Side-chain edits in a minibinder against a Streptomyces subtilisin inhibitor domain

A site built largely from loops and a short stretch of strand poses an awkward chemical problem. Exposed backbone groups, aromatic rings and charged side chains lie close together, and a binder must cover the oily parts without stranding polar groups away from water. The target here, a subtilisin inhibitor domain-containing protein from Streptomyces, presented such a site to a helical minibinder of 67 residues. All structures and binding effects below were computed, and only experiments could confirm them.

Target sequence: MRRKRVPGLAGALTTGLALTLPVLPAGPAAAASPAAAPGSSLTLTITPDQPSGSGPRTTVTLECDPPGGTHPRPKEACATLTAADGYFERIAPGSAGCTGLWAPVTVTADGTWRAREVSFTERYSNRGCAAAATGGVFRF

Starting binder: MDLLNKEDRNAFLFDLRRRGALRNRRIERVVFGFMDEIMRLLAEGRIADARRLARRFKRKIRRLLAQ

Here is the predicted structure of the unmutated complex.
Amino acid sequence: MRRKRVPGLAGALTTGLALTLPVLPAGPAAAASPAAAPGSSLTLTITPDQPSGSGPRTTVTLECDPPGGTHPRPKEACATLTAADGYFERIAPGSAGCTGLWAPVTVTADGTWRAREVSFTERYSNRGCAAAATGGVFRF
Amino acid sequence: MDLLNKEDRNAFLFDLRRRGALRNRRIERVVFGFMDEIMRLLAEGRIADARRLARRFKRKIRRLLAQ
């Protein structure tokens, strides 16, 4: 067995306990874990456009199935995306908080929706309009 | 339609987005570039200049949408 240097019994240090590793922790069962990876994982960014945009650039993560990430309302954001089949352009636009202020922002969503790669970018006249148009997905 | 009026601007942008026109990067850059300049002129009190630019913008956008 050329893979192990078994210098006599110094192998006692072997982590003979390493053998417990194969303890059938059904190590193969571990293979299943990757299949249970989260259904969706997105990075969402809101960037004020120069010169008229204002405020900080903000970034959150959104995970779905189950809902999570740093998004302030992941359950609602995931529900909105699910209703749109993960297509941002299919989200039914709302108007709440969309004012006439000119403070343009660019929003992006990059990552995966289930097995599909997502790359979305859109510009809005202000943060409130971005939030309203996306059903709150870009409200942070 | 008067692009110096905020309600008309919101309606205009909503319509362009509904049509998918803002997914075209050239159209999107023209729209937001003209709007930035119109708003700058308004902030400087140059109302007549802003109105002239708004008319030029509407012609430009009409041409782009016709392609």

In the starting model, the binder's first helix ran along a target loop, with K6 and R9 at target G100 and N10 at target T99, while R17 reached the strand formed by target E122, R123 and Y124. On the second helix, F32, M35, D36 and M39 gathered around target W102, and E28 paired with target R123. Throughout, S52 and all residues numbered above 67 belong to the target. Each step was made on, and compared with, the best design so far, called the parent.

The first step was F32->R, on the second helix, where the phenylalanine had rested against target W102, P104, R123 and Y124. Predicted affinity fell sharply. No reliable bound arrangement emerged, probably because a flexible, positively charged chain was a poor substitute for a flat ring among aromatic groups and beside a target arginine.

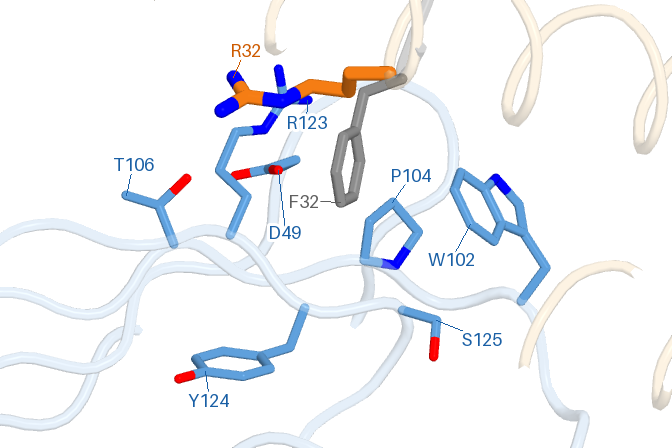
F32->R laid onto the parent's pose near target W102, P104, R123 and Y124, with the old side chain gray, the new one orange and target residues blue. The close-ups each come from a single predicted structure, whose polar contacts are dashed; the discussion ignores those that don't recur across predictions.

Step two, M39->T, changed a methionine farther along that helix, which had leaned on target W102. The modelled interaction became much stronger, and this variant became the parent. Threonine itself only grazed target S52 and W102, but the binder shifted: its F14 met target T99 and G100, and its R17 moved to target C98, giving up bonds to E122 and the R123 backbone. Binder K6 also left G100. The shorter side chain may have let the helices settle more favorably against the loop.

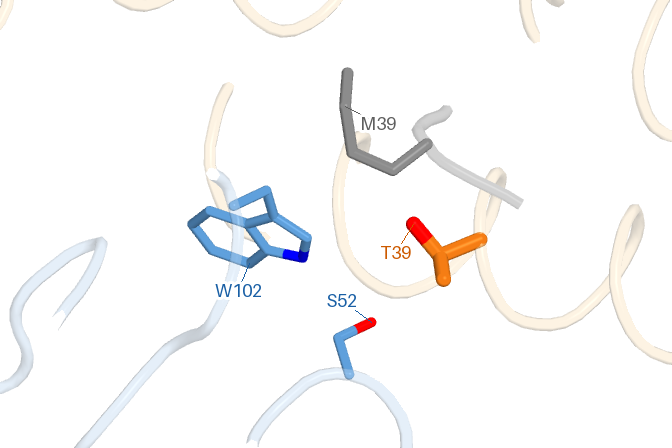
M39->T beside target S52 and W102.

In step three, R17->Q replaced the first-helix arginine that now lay against target C98. The predicted effect was negative. Glutamine hydrogen-bonded to the target R123 backbone and touched Y124, in a shifted pose that cost binder F14 its loop contacts and binder R25 its salt bridge to target E122. In this setting, those losses seemingly outweighed the gains, which included hydrogen bonds from binder N10 to target T99 and S125.

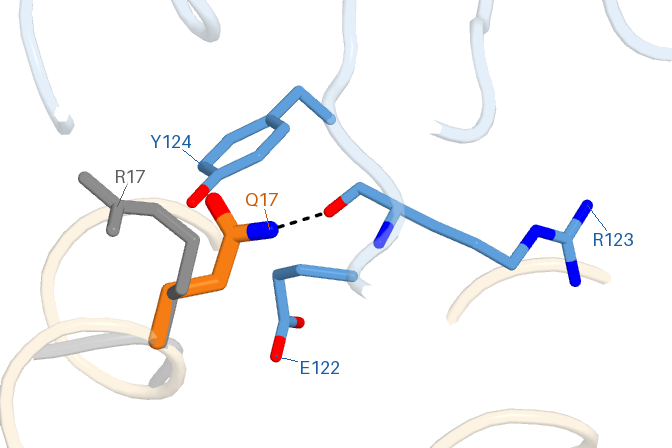
R17->Q near target E122, R123 and Y124, with the parent laid onto the new pose.

Step four made L13->F on the first helix, where leucine had been in contact with target W102. This was predicted to be very harmful, and the binder could not be placed with confidence. Both side chains are hydrophobic, so the likely difficulty was fitting a broad, rigid ring into space that had suited leucine.

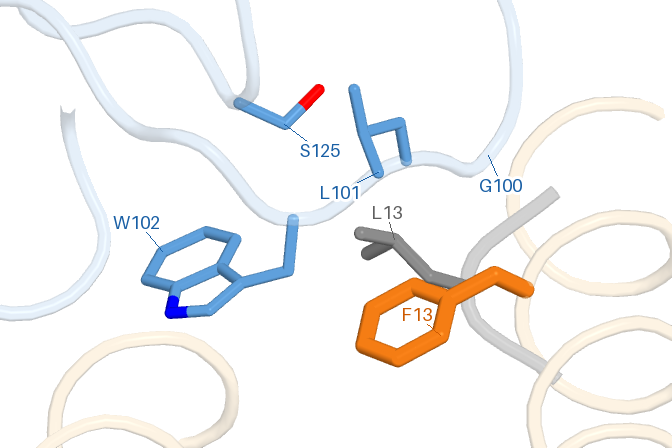
L13->F laid onto the parent's pose, with target G100, L101, W102 and S125.

Step five, L13->I, exchanged the same leucine beside target W102 for its isomer. Predicted affinity again fell steeply, with no dependable pose. Isoleucine has the same volume but branches closer to the backbone and is somewhat less comfortable in a helix, which suggested that shape mattered here as well as size.

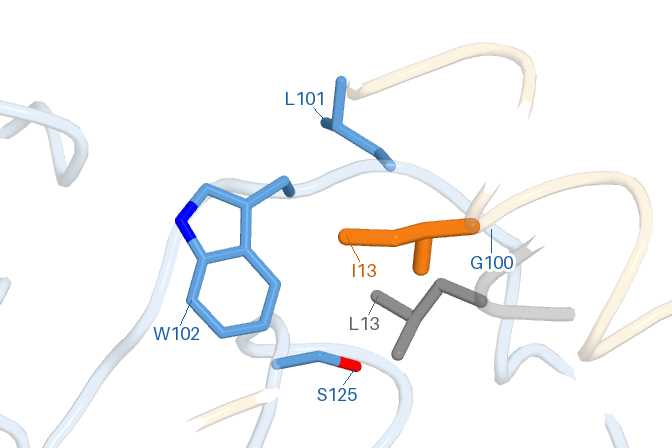
L13->I with target G100, L101, W102 and S125.

The sixth step was D36->F. In the parent, this second-helix aspartate formed a salt bridge with target R123. The modelled interaction got much weaker, and no convincing complex formed. Phenylalanine could not pair with the arginine's charge, and its bulk may have added to the cost.

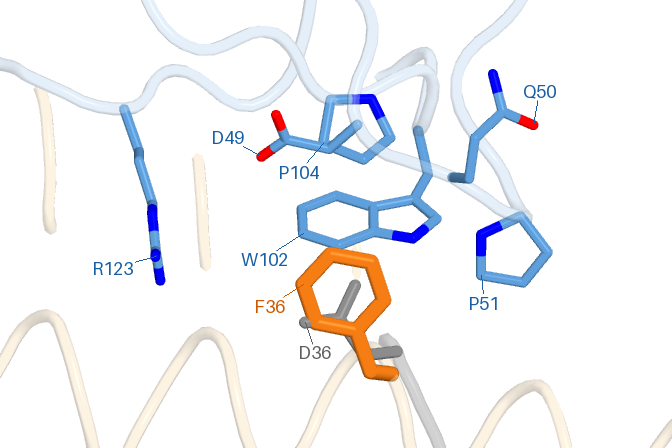
D36->F among target P51, W102, P104 and R123.

Step seven combined two edits, D36->A/T39->F, replacing that partner of target R123 and the threonine that skimmed target S52 and W102. The predicted effect was strongly negative. The binder adopted a different pose, with F39 against W102 and A36 hardly reaching it. Either the missing charge or the return of bulk at position 39 could have been responsible, and this variant did not separate them.

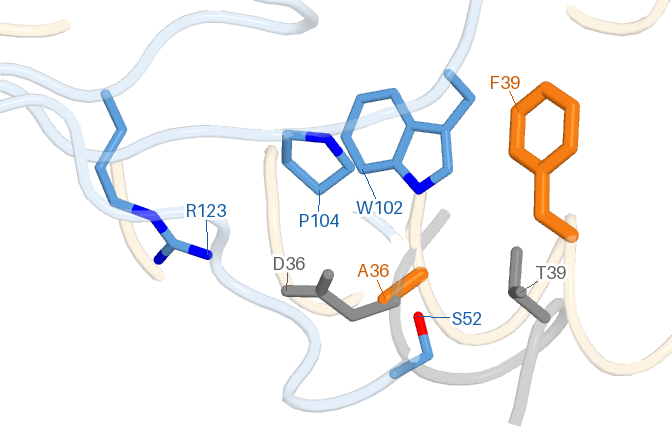
D36->A/T39->F with target S52, W102, P104 and R123.

In step eight, F32->W enlarged the ring that sat against target W102, Y124 and S125. Predicted affinity dropped a long way. Tryptophan still found target W102, P104, R123 and Y124, but the binder shifted, taking its F14 off T99 and G100 and its R17 off C98. Accommodating the larger ring apparently disturbed the other helix, a reminder that a well-surrounded side chain can come at a price elsewhere.

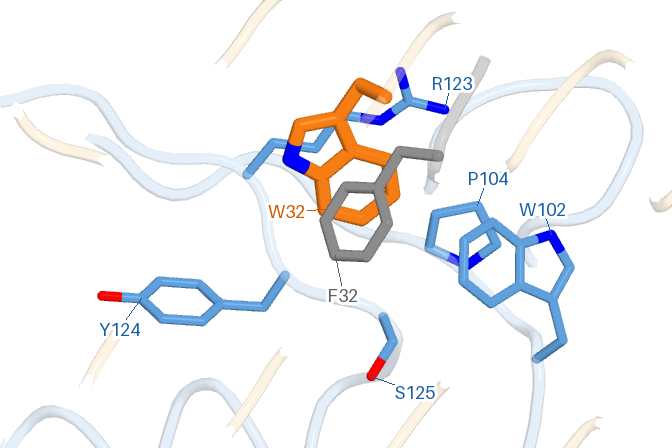
F32->W with target W102, P104, R123, Y124 and S125.

Step nine, M35->F, altered another second-helix neighbor of target W102. The modelled interaction weakened. Phenylalanine kept that contact, but the pose moved, with binder R17 turning from C98 to the target strand and binder F14 leaving the loop. Methionine can bend around a neighboring ring, and the stiffer replacement may have forced the whole binder to adjust instead.

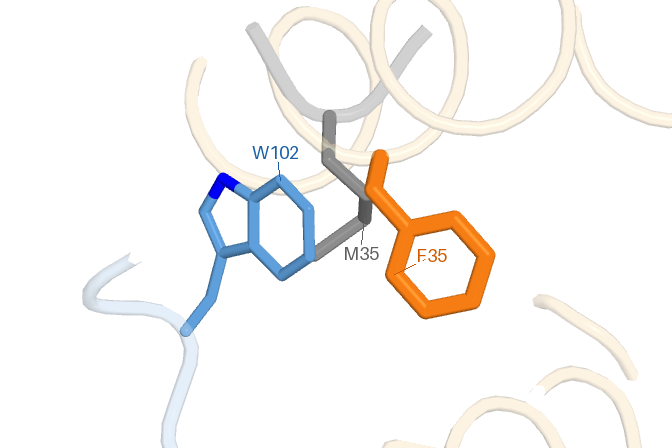
M35->F beside target W102.

For step ten, L13->H/F32->D changed a residue on each helix. Both had touched target W102, and F32 had also met Y124 and S125. The pair was predicted to be severely harmful and yielded no trustworthy pose. Polar replacements presumably removed much of the hydrophobic cover around the tryptophan, although the share of each edit was unknown.

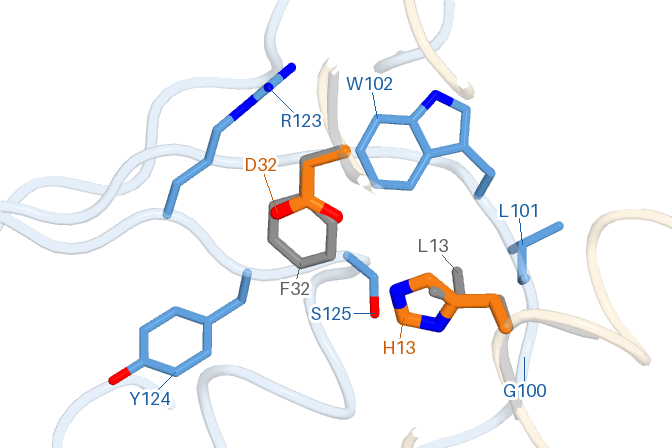
L13->H/F32->D laid onto the parent's pose near target L101, W102, Y124 and S125.

Step eleven, F32->Y, added just a hydroxyl to the ring lying against target W102, Y124 and S125. Predicted affinity fell. Tyrosine retained W102 and S125 but lost Y124, while binder R17 gained a hydrogen bond to S125. The penalty was milder than with tryptophan, consistent with a snug site where the ring fitted but its polar tip was awkward.

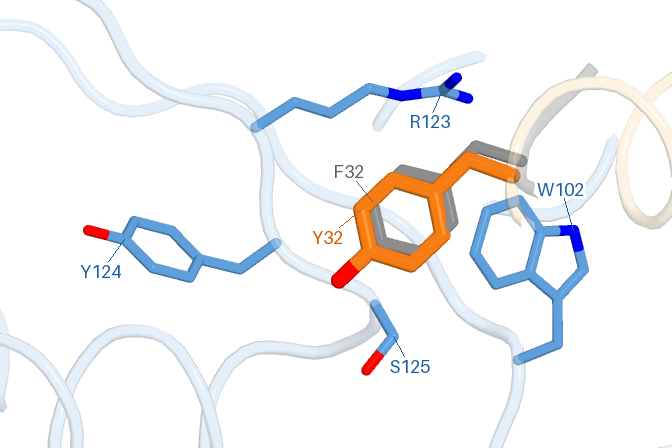
F32->Y with target W102, R123, Y124 and S125.

The twelfth step made N10->E on the first helix. Asparagine had lain against target G100 and hydrogen-bonded to the backbone of W102. Predicted affinity rose, and E10 joined T39 in the parent. Glutamate preserved both interactions and also reached target L101, while binder R17 gained a hydrogen bond to S125. Its extra methylene probably let it cover more of the loop while still accepting the backbone hydrogen bond.

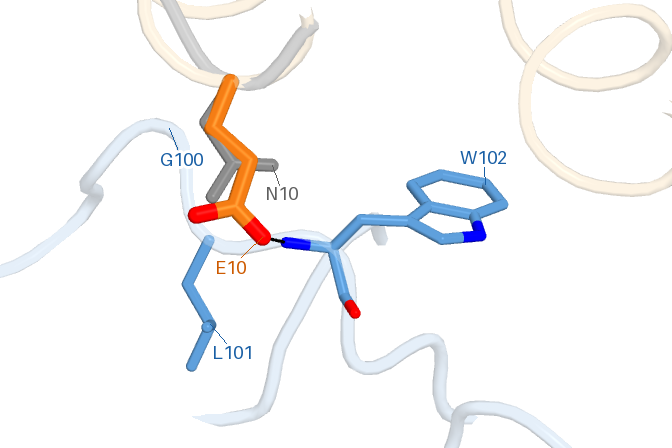
N10->E alongside target G100, L101 and W102.

Step thirteen, E10->G/F14->V, replaced that glutamate along target G100, L101 and W102, together with the phenylalanine a turn away that rested on T99. The modelled interaction became far weaker. G10 only brushed T99 and G100, V14 scarcely reached C98, and the shifted binder lost the salt bridge from its R25 to target E122. The smaller residues likely left the loop poorly covered, and glycine may also have loosened the helix, but neither edit was tested alone.

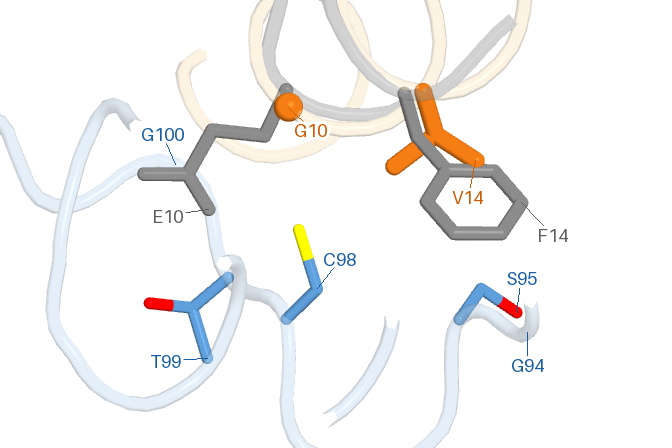
E10->G/F14->V near target C98, T99 and G100, with the parent laid onto the new pose.

In step fourteen, K6->F changed a lysine early in the first helix that had made only glancing contact with target L101. The predicted effect was large and negative. Phenylalanine settled on target T99 and G100, with the binder in a different pose. One possible reading was that the new ring competed for loop surface already served by binder E10 and F14.

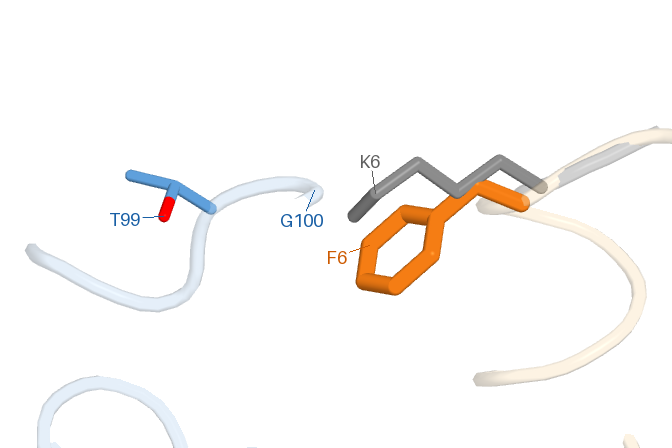
K6->F near target T99 and G100, with the parent laid onto the new pose.

Step fifteen was R17->F/F32->I. The arginine had touched target C98 and hydrogen-bonded to S125, while the phenylalanine had met W102, Y124 and S125. Predicted affinity fell heavily. F17 spread over target C98, T99 and G100, and I32 stayed between W102 and the strand, but the pose shifted and binder E10 and F14 lost packing on the loop. The new ring may have displaced them, though the change at position 32 could equally have contributed.

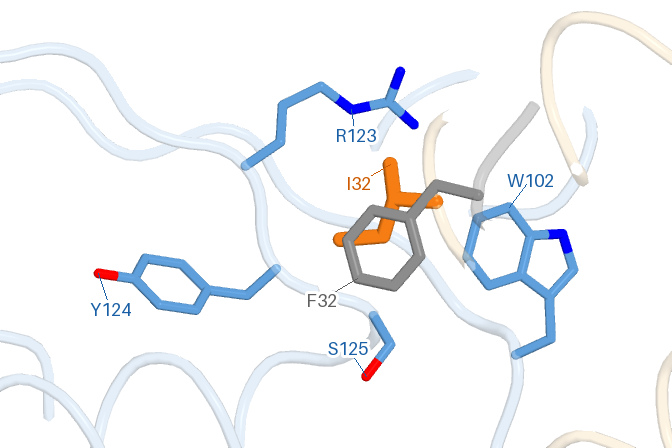
The F32->I edit with target W102, R123, Y124 and S125.

Step sixteen, E28->K, reversed the charge of a second-helix residue that had no consistent target contact in the parent. The edit was predicted to be harmless but of no clear benefit, so the parent was retained. Lysine formed a salt bridge with target E122 and a hydrogen bond to the R123 backbone. Binder L13, F32 and T39 also gained contacts with target W102, R123 and S52, respectively. These additions did not explain the level result, although exposed polar bonds often do little more than repay the cost of shedding water.

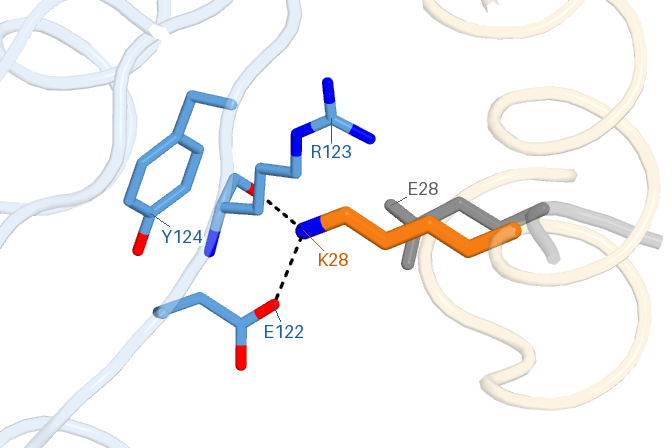
E28->K beside target E122, R123 and Y124.

In step seventeen, E10->A trimmed the side chain that had lain along target G100 and L101 and bonded to the W102 backbone. The modelled interaction weakened greatly. Alanine made only faint contact with T99 and G100, and as the binder shifted, its F14 left T99 and its R17 swung from C98 to the strand. This single edit supported the idea that a polar side chain with enough reach at position 10 held the first helix in register with the loop.

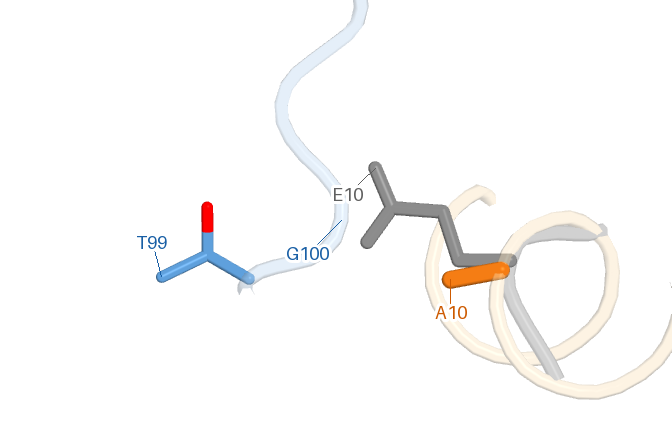
E10->A near target T99 and G100, with the parent laid onto the new pose.

Step eighteen, R17->Q/E28->K, replaced the arginine at target C98 and S125 along with the glutamate that lacked a steady partner. The combination was predicted to be helpful and became the parent. Q17 kept the C98 contact and the S125 hydrogen bond and added a bond to the target T99 backbone. K28 again engaged target E122 and the R123 backbone, while binder L13 gained contact with W102 and binder F32 with R123.

The lysine alone had changed little, and the glutamine had been unfavorable in an earlier parent that lacked both E10 and K28. The value of Q17 therefore appeared to depend on its surroundings. Perhaps K28 occupied the strand backbone that had attracted glutamine in step three, leaving it free to bond to the loop, though E10 may also have helped.

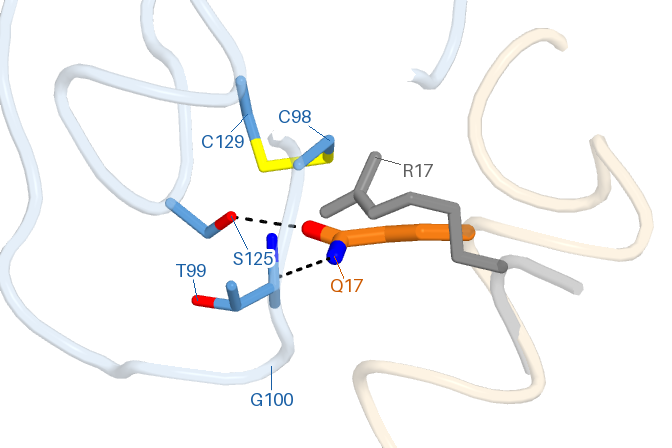
The R17->Q edit with target C98, T99, G100, S125 and C129.

The best design overall thus carried N10->E/R17->Q/E28->K/M39->T. Its predicted binding was far stronger than that of the starting binder, and its interface was modelled with confidence.

Final binder: MDLLNKEDREAFLFDLQRRGALRNRRIKRVVFGFMDEITRLLAEGRIADARRLARRFKRKIRRLLAQ

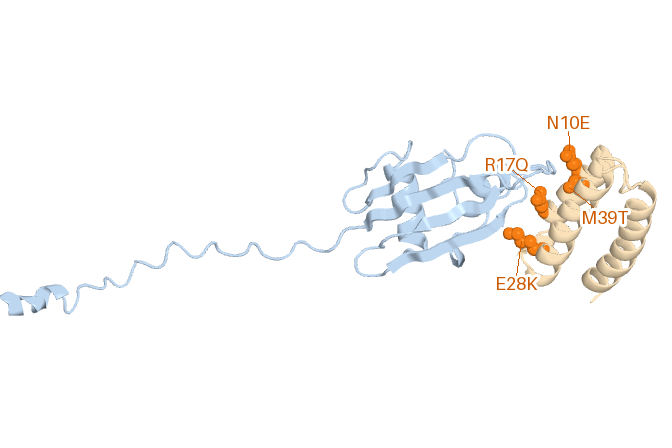
The whole final complex, with the target pale blue, the binder pale orange and the side chains that differ from the start as orange spheres.

Taken together, the predictions favored a binder that surrounded target W102 with closely fitted hydrophobic side chains: leucine at binder position 13, phenylalanine at 32 and flexible methionine at 35. Along the target loop, they favored glutamate at 10 to reach the W102 backbone, with phenylalanine retained at 14 against T99. Glutamine at 17, linking T99 and S125, was preferred in the company of E10 and K28. The strand's charges were met by their opposites, with binder R25 and K28 facing target E122 and binder D36 facing target R123. At 39, a small threonine served best and ultimately hydrogen-bonded to target S52.

The predictions disfavored new aromatic rings at binder positions 6, 13, 35 and 36, branching near the backbone at 13, a larger, hydroxylated or charged side chain at 32, and truncation at 10. Many of the unfavorable variants made new local contacts while pulling binder F14 off the target loop, so the models favored edits that kept both helices seated together.